Mutating a nanobody against a PqqD family protein

Our target is a PqqD family protein from Bacteroidota: MNNMKNFTISNKGVAFENFIDEIVVVNLPIGYYYSLKGSARALFLHIVNGSNREILSKFIVSNFEVTMEDAVSAAEDFITKLDGHNLLVETMNVEDIIPNEMIERTPFDIPTIEIYDDMKELLSLDPIHDVDSVQGWPLKK

Our starting binder is this nanobody, numbered sequentially along its chain: DVQLQASGGGSVQAGGSLRLSCVASQNINNFILMGWYRQVPGSQRERVALIFRDVTDYAGSVEGRFTISRDNAKNSIYLQMNNLKPEDSAVYYCRASRGKGYWGQGTQVTVSS

Predicted starting complex, target first:
């Protein structure tokens, strides 16, 4: 069991891009990519700067309408999922969360990660008869 | 719909080099994963190289010999294959995906002893 205390997002074949309403994360060695939206996006962005179980739980309570008990559970589940995909590495750099009651909390959705498995898509490949004729390239558009 | 056109295959002696090209019909920044795969008759396609932004990954059997790259201005990715071995002989396919994946037609690479 991996019991990293402080962690951040791996840089070993892992990259991500922050879009308007989602973060896309790519794990090139295993050929997966992930889409994170809503609370999952926020938690991921926080972890990019370094975190741990205690700090992530405080982040969740500070930013979302959720109890500390549910925040601890959500943090552990989220960390476990990221770690299971080798998306976390140890770090020495974390900053504690200072509670600020003036920050507006938003509703909390359970963090979910949409996973795209490159190998699974290979099995659903479109049949050959859709391969383009003549070097196969439509000239329009 | 997305079209990918792969080219650059051919015959070469062991130790030689080839460069494969794959041109997309749209801006390649629209995709998440792009890469090269290869297949020999009777086997499943295997991943050779992947690229996302400036991060790359290679199958162990080609690491240090093959280099994947991209040219956004030409909507293209490339596979530079150096020090080719007979076991690299295969049909090579490029792929690009964002949710749905798209395949180019294959280009044959044949490496003779």
């Amino acid at each position: 069991m991996n019991n990293m205390k402080n962690f951040t997002i791996s840089n070993k074949g892992v990259a991500f891009e922050n879009f308007i309403d989602e973060i896309v994360v790519v794990n090139l060695p295993i050929g997966y990519y992930y889409s994170l939206k809503g609370s999952a996006r926020a938690l991921f962005l926080h972890i990019v700067n370094g975190s741990n179980r205690e700090i992530l739980s405080k982040f969740i309570v500070s930013n979302f309408e959720v109890t500390m008990e549910d925040a601890v559970s959500a943090a552990e589940d989220f960390i476990t999922k990221l770690d299971g995909h080798n998306l976390l590495v140890e770090t020495m750099n974390v900053e504690d969360i200072i509670p600020n009651e003036m920050i507006e909390r938003t509703p909390f959705d359970i963090p979910t990660i949409e996973i795209y498995d490159d190998m699974k898509e290979l099995l659903s490949l479109d049949p050959i008869h859709d391969v383009d004729s003549v070097q196969g390239w439509p000239l329009k558009k | 719909d997305v079209q990918l056109q792969a080219s650059g295959g051919g015959s070469v002696q062991a130790g030689g080099s080839l460069r494969l090209s794959c041109v997309a019909s749209q801006n390649i920044n629209n995709f998440i994963l792009m890469g090269w795969y290869r297949q020999v008759p009777g086997s499943q396609r295997e991943r050779v190289a992947l690229i996302f932004r400036d991060v790359t990954d290679y199958a162990g059997s080609v690491e240090g010999r093959f280099t994947i790259s991209r040219d956004n201005a030409k909507n293209s990715i490339y596979l530079q294959m150096n020090n080719l071995k007979p076991e690299d002989s295969a049909v090579y396919y490029c792929r690009a995906s964002r949710g749905k994946g798209y395949w180019g037609q294959g280009t044959q690479v044949t490496v003779s002893s």

All structures and binding effects here are model predictions, so experiments might tell a different story.

1. We begin with D to T at position 57, in the binder's CDR2, where aspartate rests against target L28 and P29. The sequence containing this mutation is predicted to bind more loosely, so the starting design remains our incumbent. The pose shifts, threonine keeps only L28, and binder R47 loses its hydrogen bond to the target's P29 backbone. A side chain that branches close to the backbone may fit poorly here.

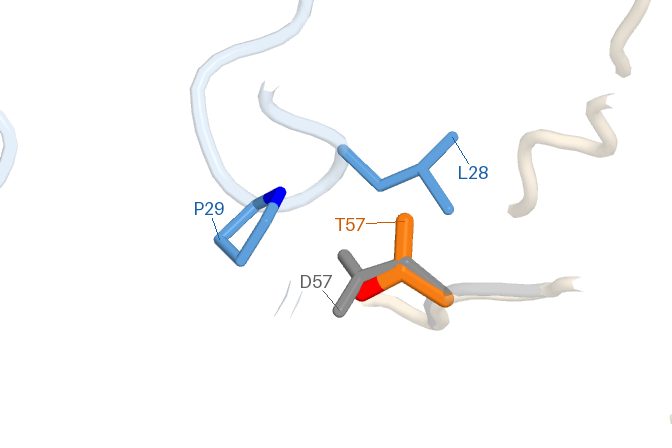
D to T at position 57 by target L28 and P29, with the old binder overlaid on the new pose, the old side chain gray, the new orange and target residues blue. Here and below, any dashes link polar atoms that lie close in one sampled model; the text counts only contacts that most of the models share.

2. This trial combines F to T at position 52, R to A at 53 and T to L at 56. Binder F52 lies against target A15, F16 and V26, while the other two only graze the target. Set against the incumbent, the variant shows far inferior predicted binding. No reliable pose emerges; losing the aromatic ring is a plausible cause, though not isolated here.

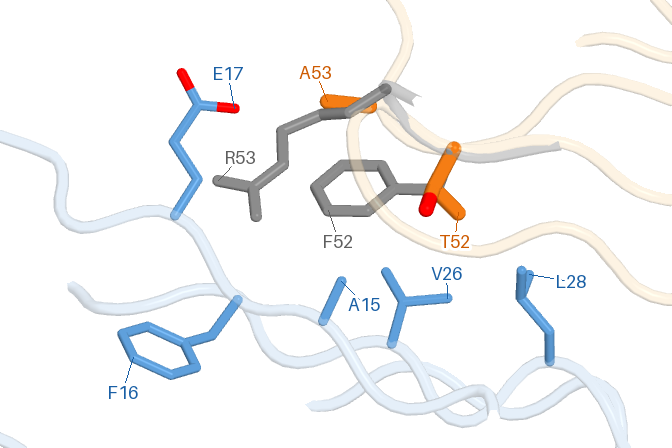
F to T at 52 and R to A at 53, overlaid on the earlier pose near target A15, F16, E17 and V26.

3. Now take R to S at position 53, where arginine brushes target F16 and E17. The variant is predicted to be a worse binder than the incumbent. Serine just reaches E17, the pose moves, and binder L33 leaves target V26. A positive charge near acidic E17 may help even with little direct contact.

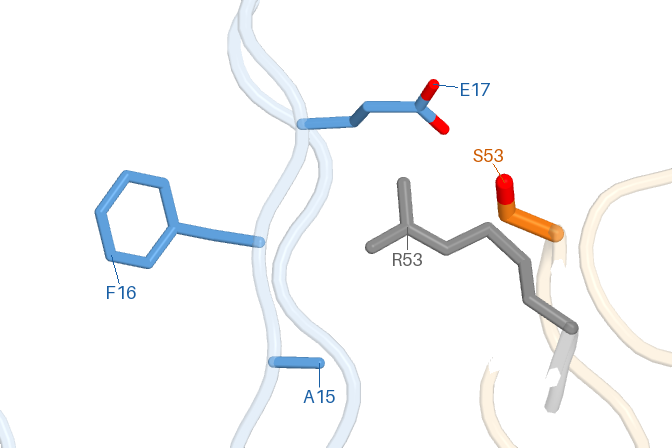
R to S at 53, with target A15, F16 and E17.

4. Next is F to L at position 52, replacing the ring that meets target A15, F16 and V26. This sequence is predicted to bind far more loosely. It cannot be placed with confidence. Leucine is also hydrophobic, so the patch probably needs the breadth of an aromatic ring.

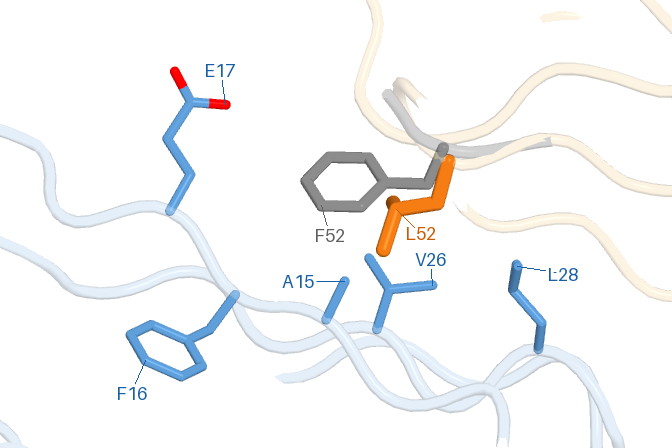
F to L at 52, overlaid on the earlier pose near target A15, F16 and V26.

5. We try I to M at position 32, D to M at 57 and S to H at 97. Binder I32, in CDR1, contacts target V24 and Y33; D57 meets target L28 and P29; and S97, in CDR3, skims target Y33 and E121. Against the incumbent, computed binding is far inferior. Without a dependable pose, contacts cannot explain the loss.

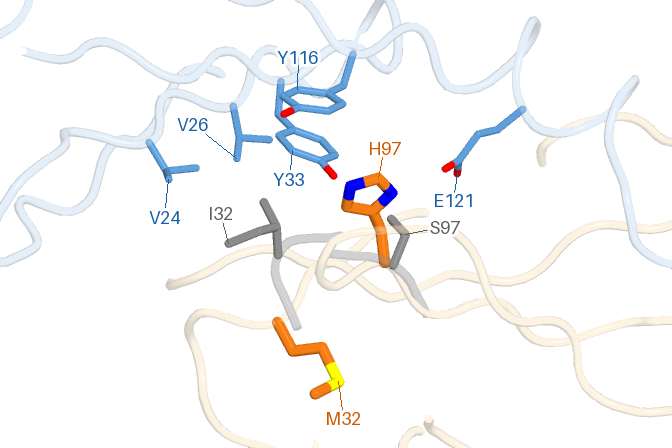
S to H at 97 and I to M at 32, overlaid on the earlier pose near target V24, Y33 and E121.

6. Here we have R to K at position 53, D to L at 57 and R to K at 95. Binder R53 grazes target F16 and E17, D57 touches target L28 and P29, and R95 forms salt bridges with target D118 and E121. The variant is modelled as a much worse binder. Its placement is uncertain, and all we learn is that keeping both positive charges does not protect this combination.

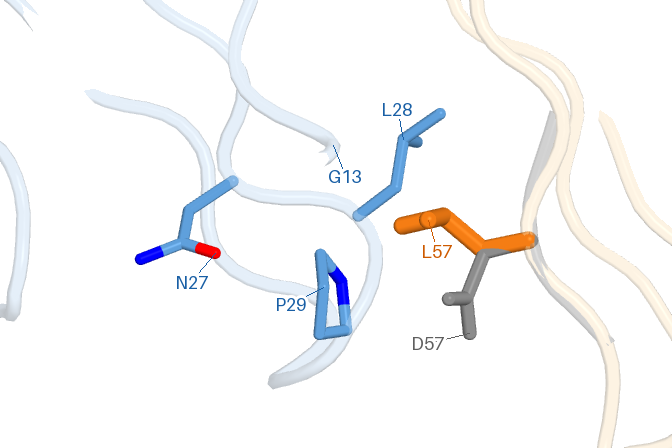
D to L at 57, overlaid on the earlier pose near target L28 and P29.

7. Consider G to R at position 99, in CDR3, where glycine makes a backbone hydrogen bond to target Y33. The sequence containing arginine is predicted to bind more tightly and becomes the incumbent. The backbone bond survives, and the new side chain both lies against target Y116 and hydrogen bonds to it. That gain apparently outweighs the like charge of nearby target K37 and a shift that costs binder R95 its salt bridge to target D118.

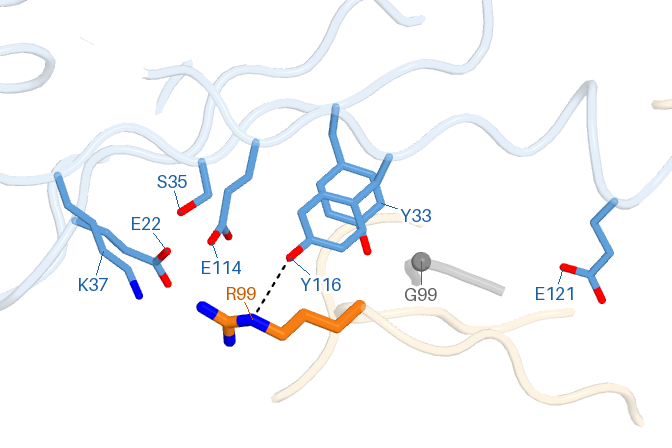
G to R at 99, with target Y33, K37 and Y116.

8. With R99 carried forward, we revisit D to T at position 57, beside target L28 and P29. Compared with the new incumbent, predicted binding is inferior. Threonine again misses P29, and binder R47 again loses its bond to that residue's backbone. The repetition suggests that holding P29 matters.

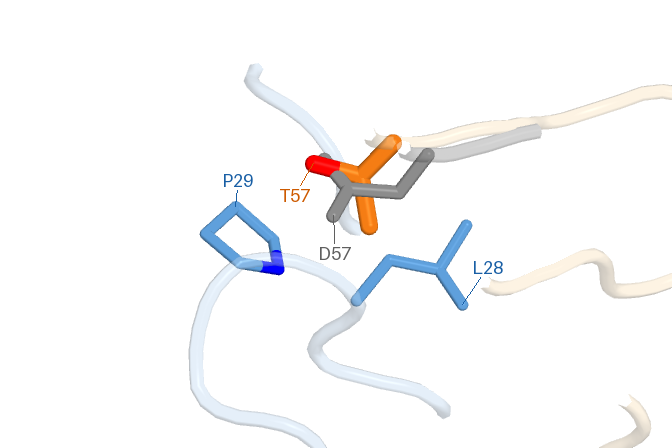
D to T at 57, with target L28 and P29.

9. In CDR1 comes L to F at position 33, where leucine sits against target V26 and Y33. This variant is expected to be a far worse binder than the incumbent. Yet phenylalanine keeps both contacts and adds target L28, G31, Y32 and D118. The contacts alone don't explain the loss, although the shifted pose suggests that the ring may be too bulky.

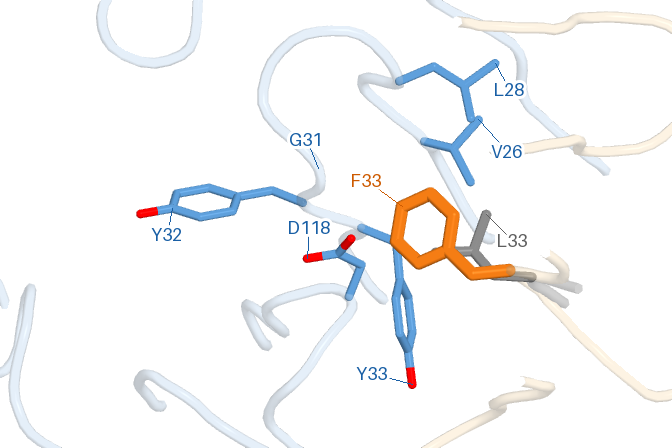
L to F at 33, with target V26, L28, G31, Y32, Y33 and D118.

10. In CDR2 we try L to F at position 50, whose leucine touches target L28. The sequence is predicted to bind more loosely. The ring keeps L28 and reaches target G31, but binder R47 loses its hydrogen bond to target P29. Extra bulk may disturb that neighboring bond.

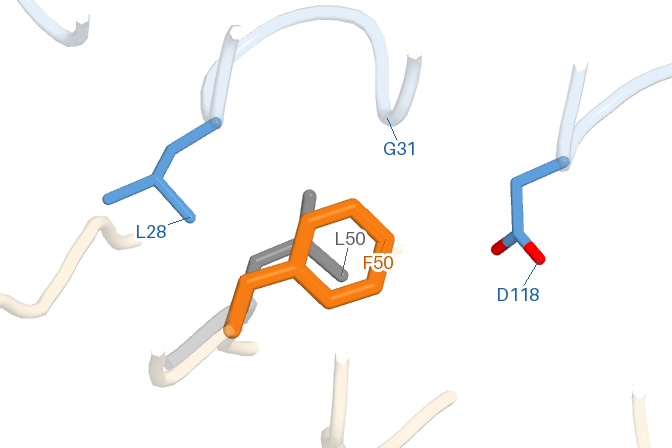
L to F at 50, with target L28, G31 and D118.

11. Now comes R to I at position 99, where arginine engages target Y116 and bonds through its backbone to target Y33. Set against the incumbent, the variant has far inferior computed binding. No trustworthy pose is found. Isoleucine's side chain cannot hydrogen bond to Y116, and since glycine allowed a defined pose, its branching may also crowd the site.

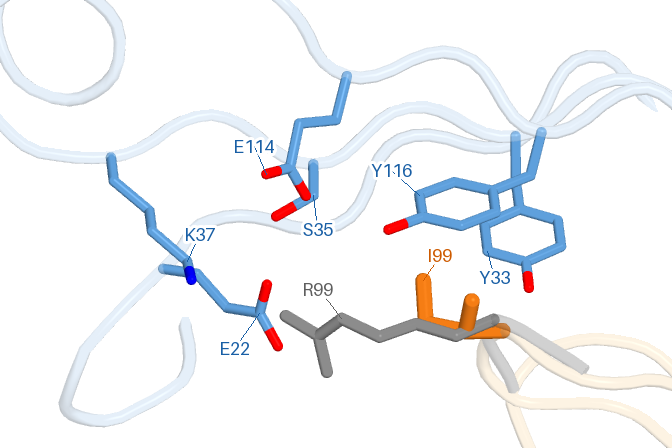
R to I at 99, overlaid on the earlier pose near target Y33, K37 and Y116.

12. This trial makes D to V at position 57, replacing the aspartate on target L28 and P29. The variant is predicted to be a much worse binder. Valine holds only L28, binder R47 loses its bond to P29, and binder L33 leaves target V26. Valine branches as threonine does, which again points to shape.

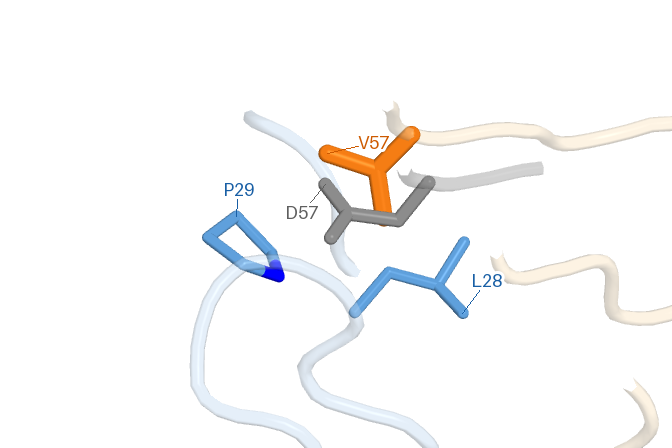
D to V at 57, with target L28 and P29.

13. We combine L to G at position 33, V to I at 55 and R to Y at 98. Binder L33 contacts target V26 and Y33, V55 contacts target L28, and R98 makes a salt bridge with target E22. This sequence is computed to bind far more loosely. Its pose is unresolved. Removing a hydrophobic side chain or a charge could each hurt, but we cannot separate the effects.

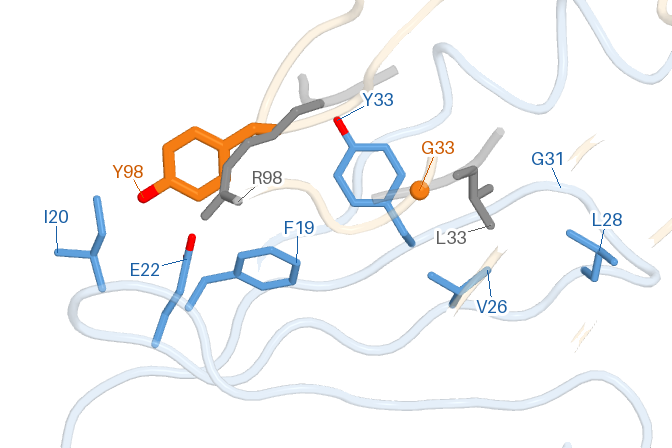
R to Y at 98 and L to G at 33, with target E22, V26 and Y33.

14. Next are F to I at position 52, R to N at 95 and R to S at 99. Binder F52 covers target A15, F16 and V26, R95 now only grazes target D118, and R99 holds target Y33 and Y116. Beside the incumbent, predicted binding is far inferior. In a shifted pose, isoleucine meets target L28 and W137, asparagine skims target M119, and serine touches Y116 without either of arginine's hydrogen bonds. Weakening two anchors probably lets the binder slide.

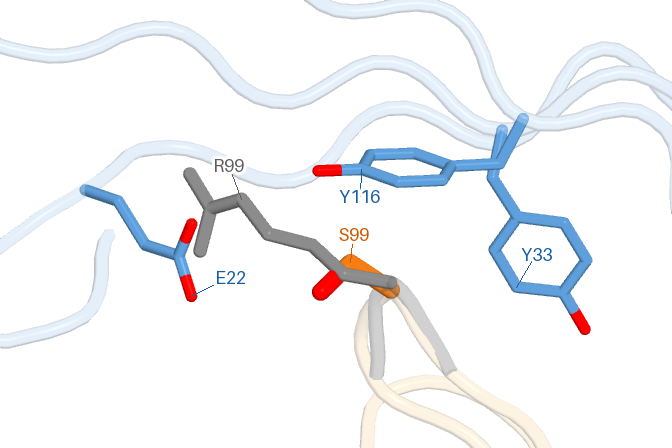
R to S at 99 near target E22, Y33 and Y116, with the old binder overlaid on the new pose.

15. Take I to T at position 32, L to S at 33 and R to S at 53. The two CDR1 residues together cover target V24, V26 and Y33, while R53 brushes target E17. The variant is modelled as a far worse binder than the incumbent. It has no convincing pose. Small polar side chains probably suit this hydrophobic strand surface poorly, and serine at 53 has already been unfavorable alone.

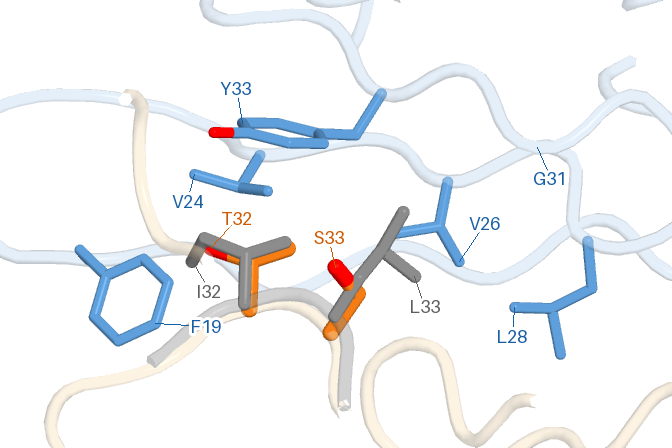
I to T at 32 and L to S at 33, overlaid on the earlier pose near target V24, V26 and Y33.

16. Here we have F to L at position 31, F to Y at 52 and D to H at 57. Binder F31 has no lasting target contact, F52 meets target A15, F16 and V26, and D57 meets target L28 and P29. The sequence is predicted to bind more tightly, so all three mutations join the incumbent. Tyrosine keeps A15 and V26 and trades F16 for a hydrogen bond to target E17. Histidine retains both L28 and P29, and leucine makes no steady contact. Elsewhere, binder S97 settles against target D118, while binder R98 loses its salt bridge to target E22. The tyrosine hydroxyl is an appealing explanation, but no variant isolates it.

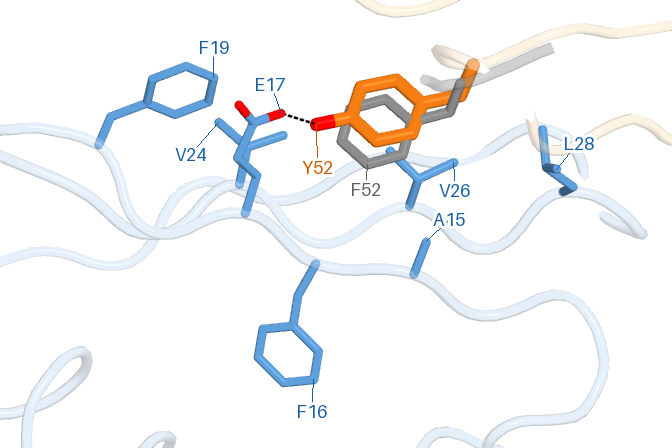
F to Y at 52, with target A15, F16, E17 and V26.

17. On that design we try L to V at position 50, T to N at 56 and S to G at 97. Binder L50 touches target L28 and M119, T56 grazes L28, and S97 contacts M119 and hydrogen bonds to target D118. Against the incumbent, computed binding is far inferior. The pose shifts: valine keeps only L28, asparagine still grazes it, and glycine holds nothing steadily. Binder L33 and Y37 also lose interactions with M119, so the smaller side chains may undo the fit around that methionine.

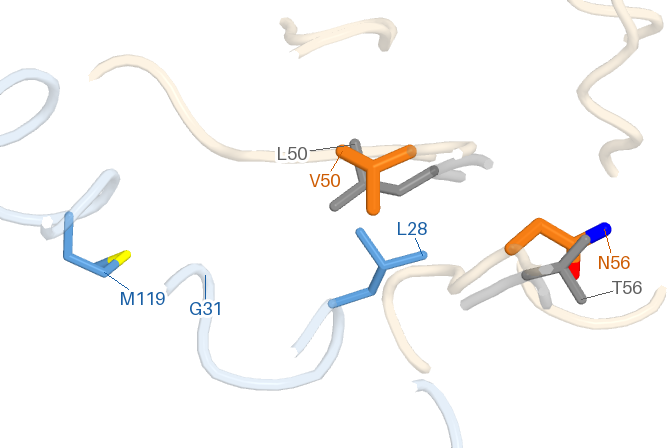
L to V at 50 and T to N at 56, with target L28, G31 and M119.

18. This trial brings G to D at position 35, Y to K at 52 and H to G at 57. Binder G35 skims target M119, Y52 engages target A15, E17 and V26, and H57 rests on target L28 and P29. The variant is predicted to be a far worse binder than the incumbent. No reliable pose emerges. Removing two rings and placing charges beside hydrophobic residues could both contribute.

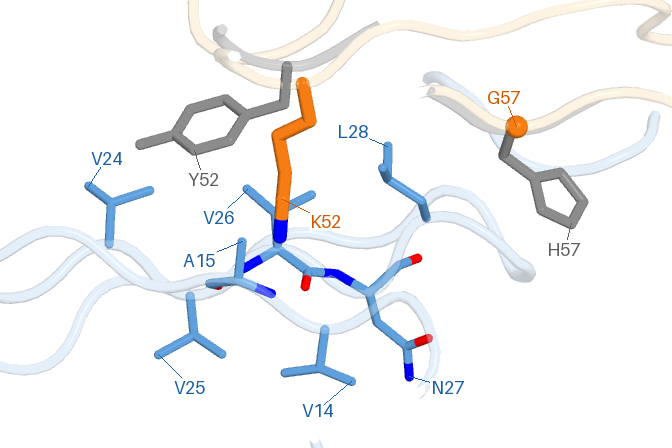
Y to K at 52 and H to G at 57, overlaid on the earlier pose near target A15, V26 and L28.

The best design overall comes from trial 16, and it is predicted to bind far better than the start. It carries F to L at position 31, F to Y at 52, D to H at 57 and G to R at 99.

Here is its sequence: DVQLQASGGGSVQAGGSLRLSCVASQNINNLILMGWYRQVPGSQRERVALIYRDVTHYAGSVEGRFTISRDNAKNSIYLQMNNLKPEDSAVYYCRASRRKGYWGQGTQVTVSS

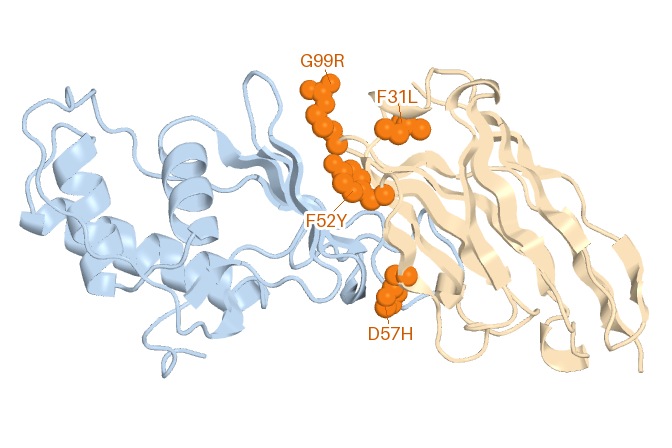
The final complex, with the target pale blue, the binder pale orange and the side chains that differ from the start as orange spheres.

So what does this target want? The predictions favor closely fitted hydrophobic cover for target A15, V24, V26, L28 and Y33. That means an aromatic ring at binder position 52 and leucines at 33 and 50, alongside I32, which is only ever mutated in combination. At binder position 57 they favor a residue that reaches both target L28 and P29, as aspartate and histidine do. They also favor arginine at 99, against target Y116, and at 53, where it ends up in a salt bridge with target E17.

In the confidently modelled final interface, the target loop from D118 to L123 is held by binder R95, S97 and G101, together with framework residues Y37, Q44, R47 and W103. These supply hydrogen bonds, a salt bridge to target E121 and packing around target M119 and L122, though none is tested alone.

The predictions argue against threonine or valine at binder position 57, isoleucine at 99, phenylalanine at 33 or 50, and giving up the ring at 52. A larger side chain can touch more of this target and still weaken predicted binding, so they favor additions that preserve the hold on its hydrophobic patch and on P29 without crowding either.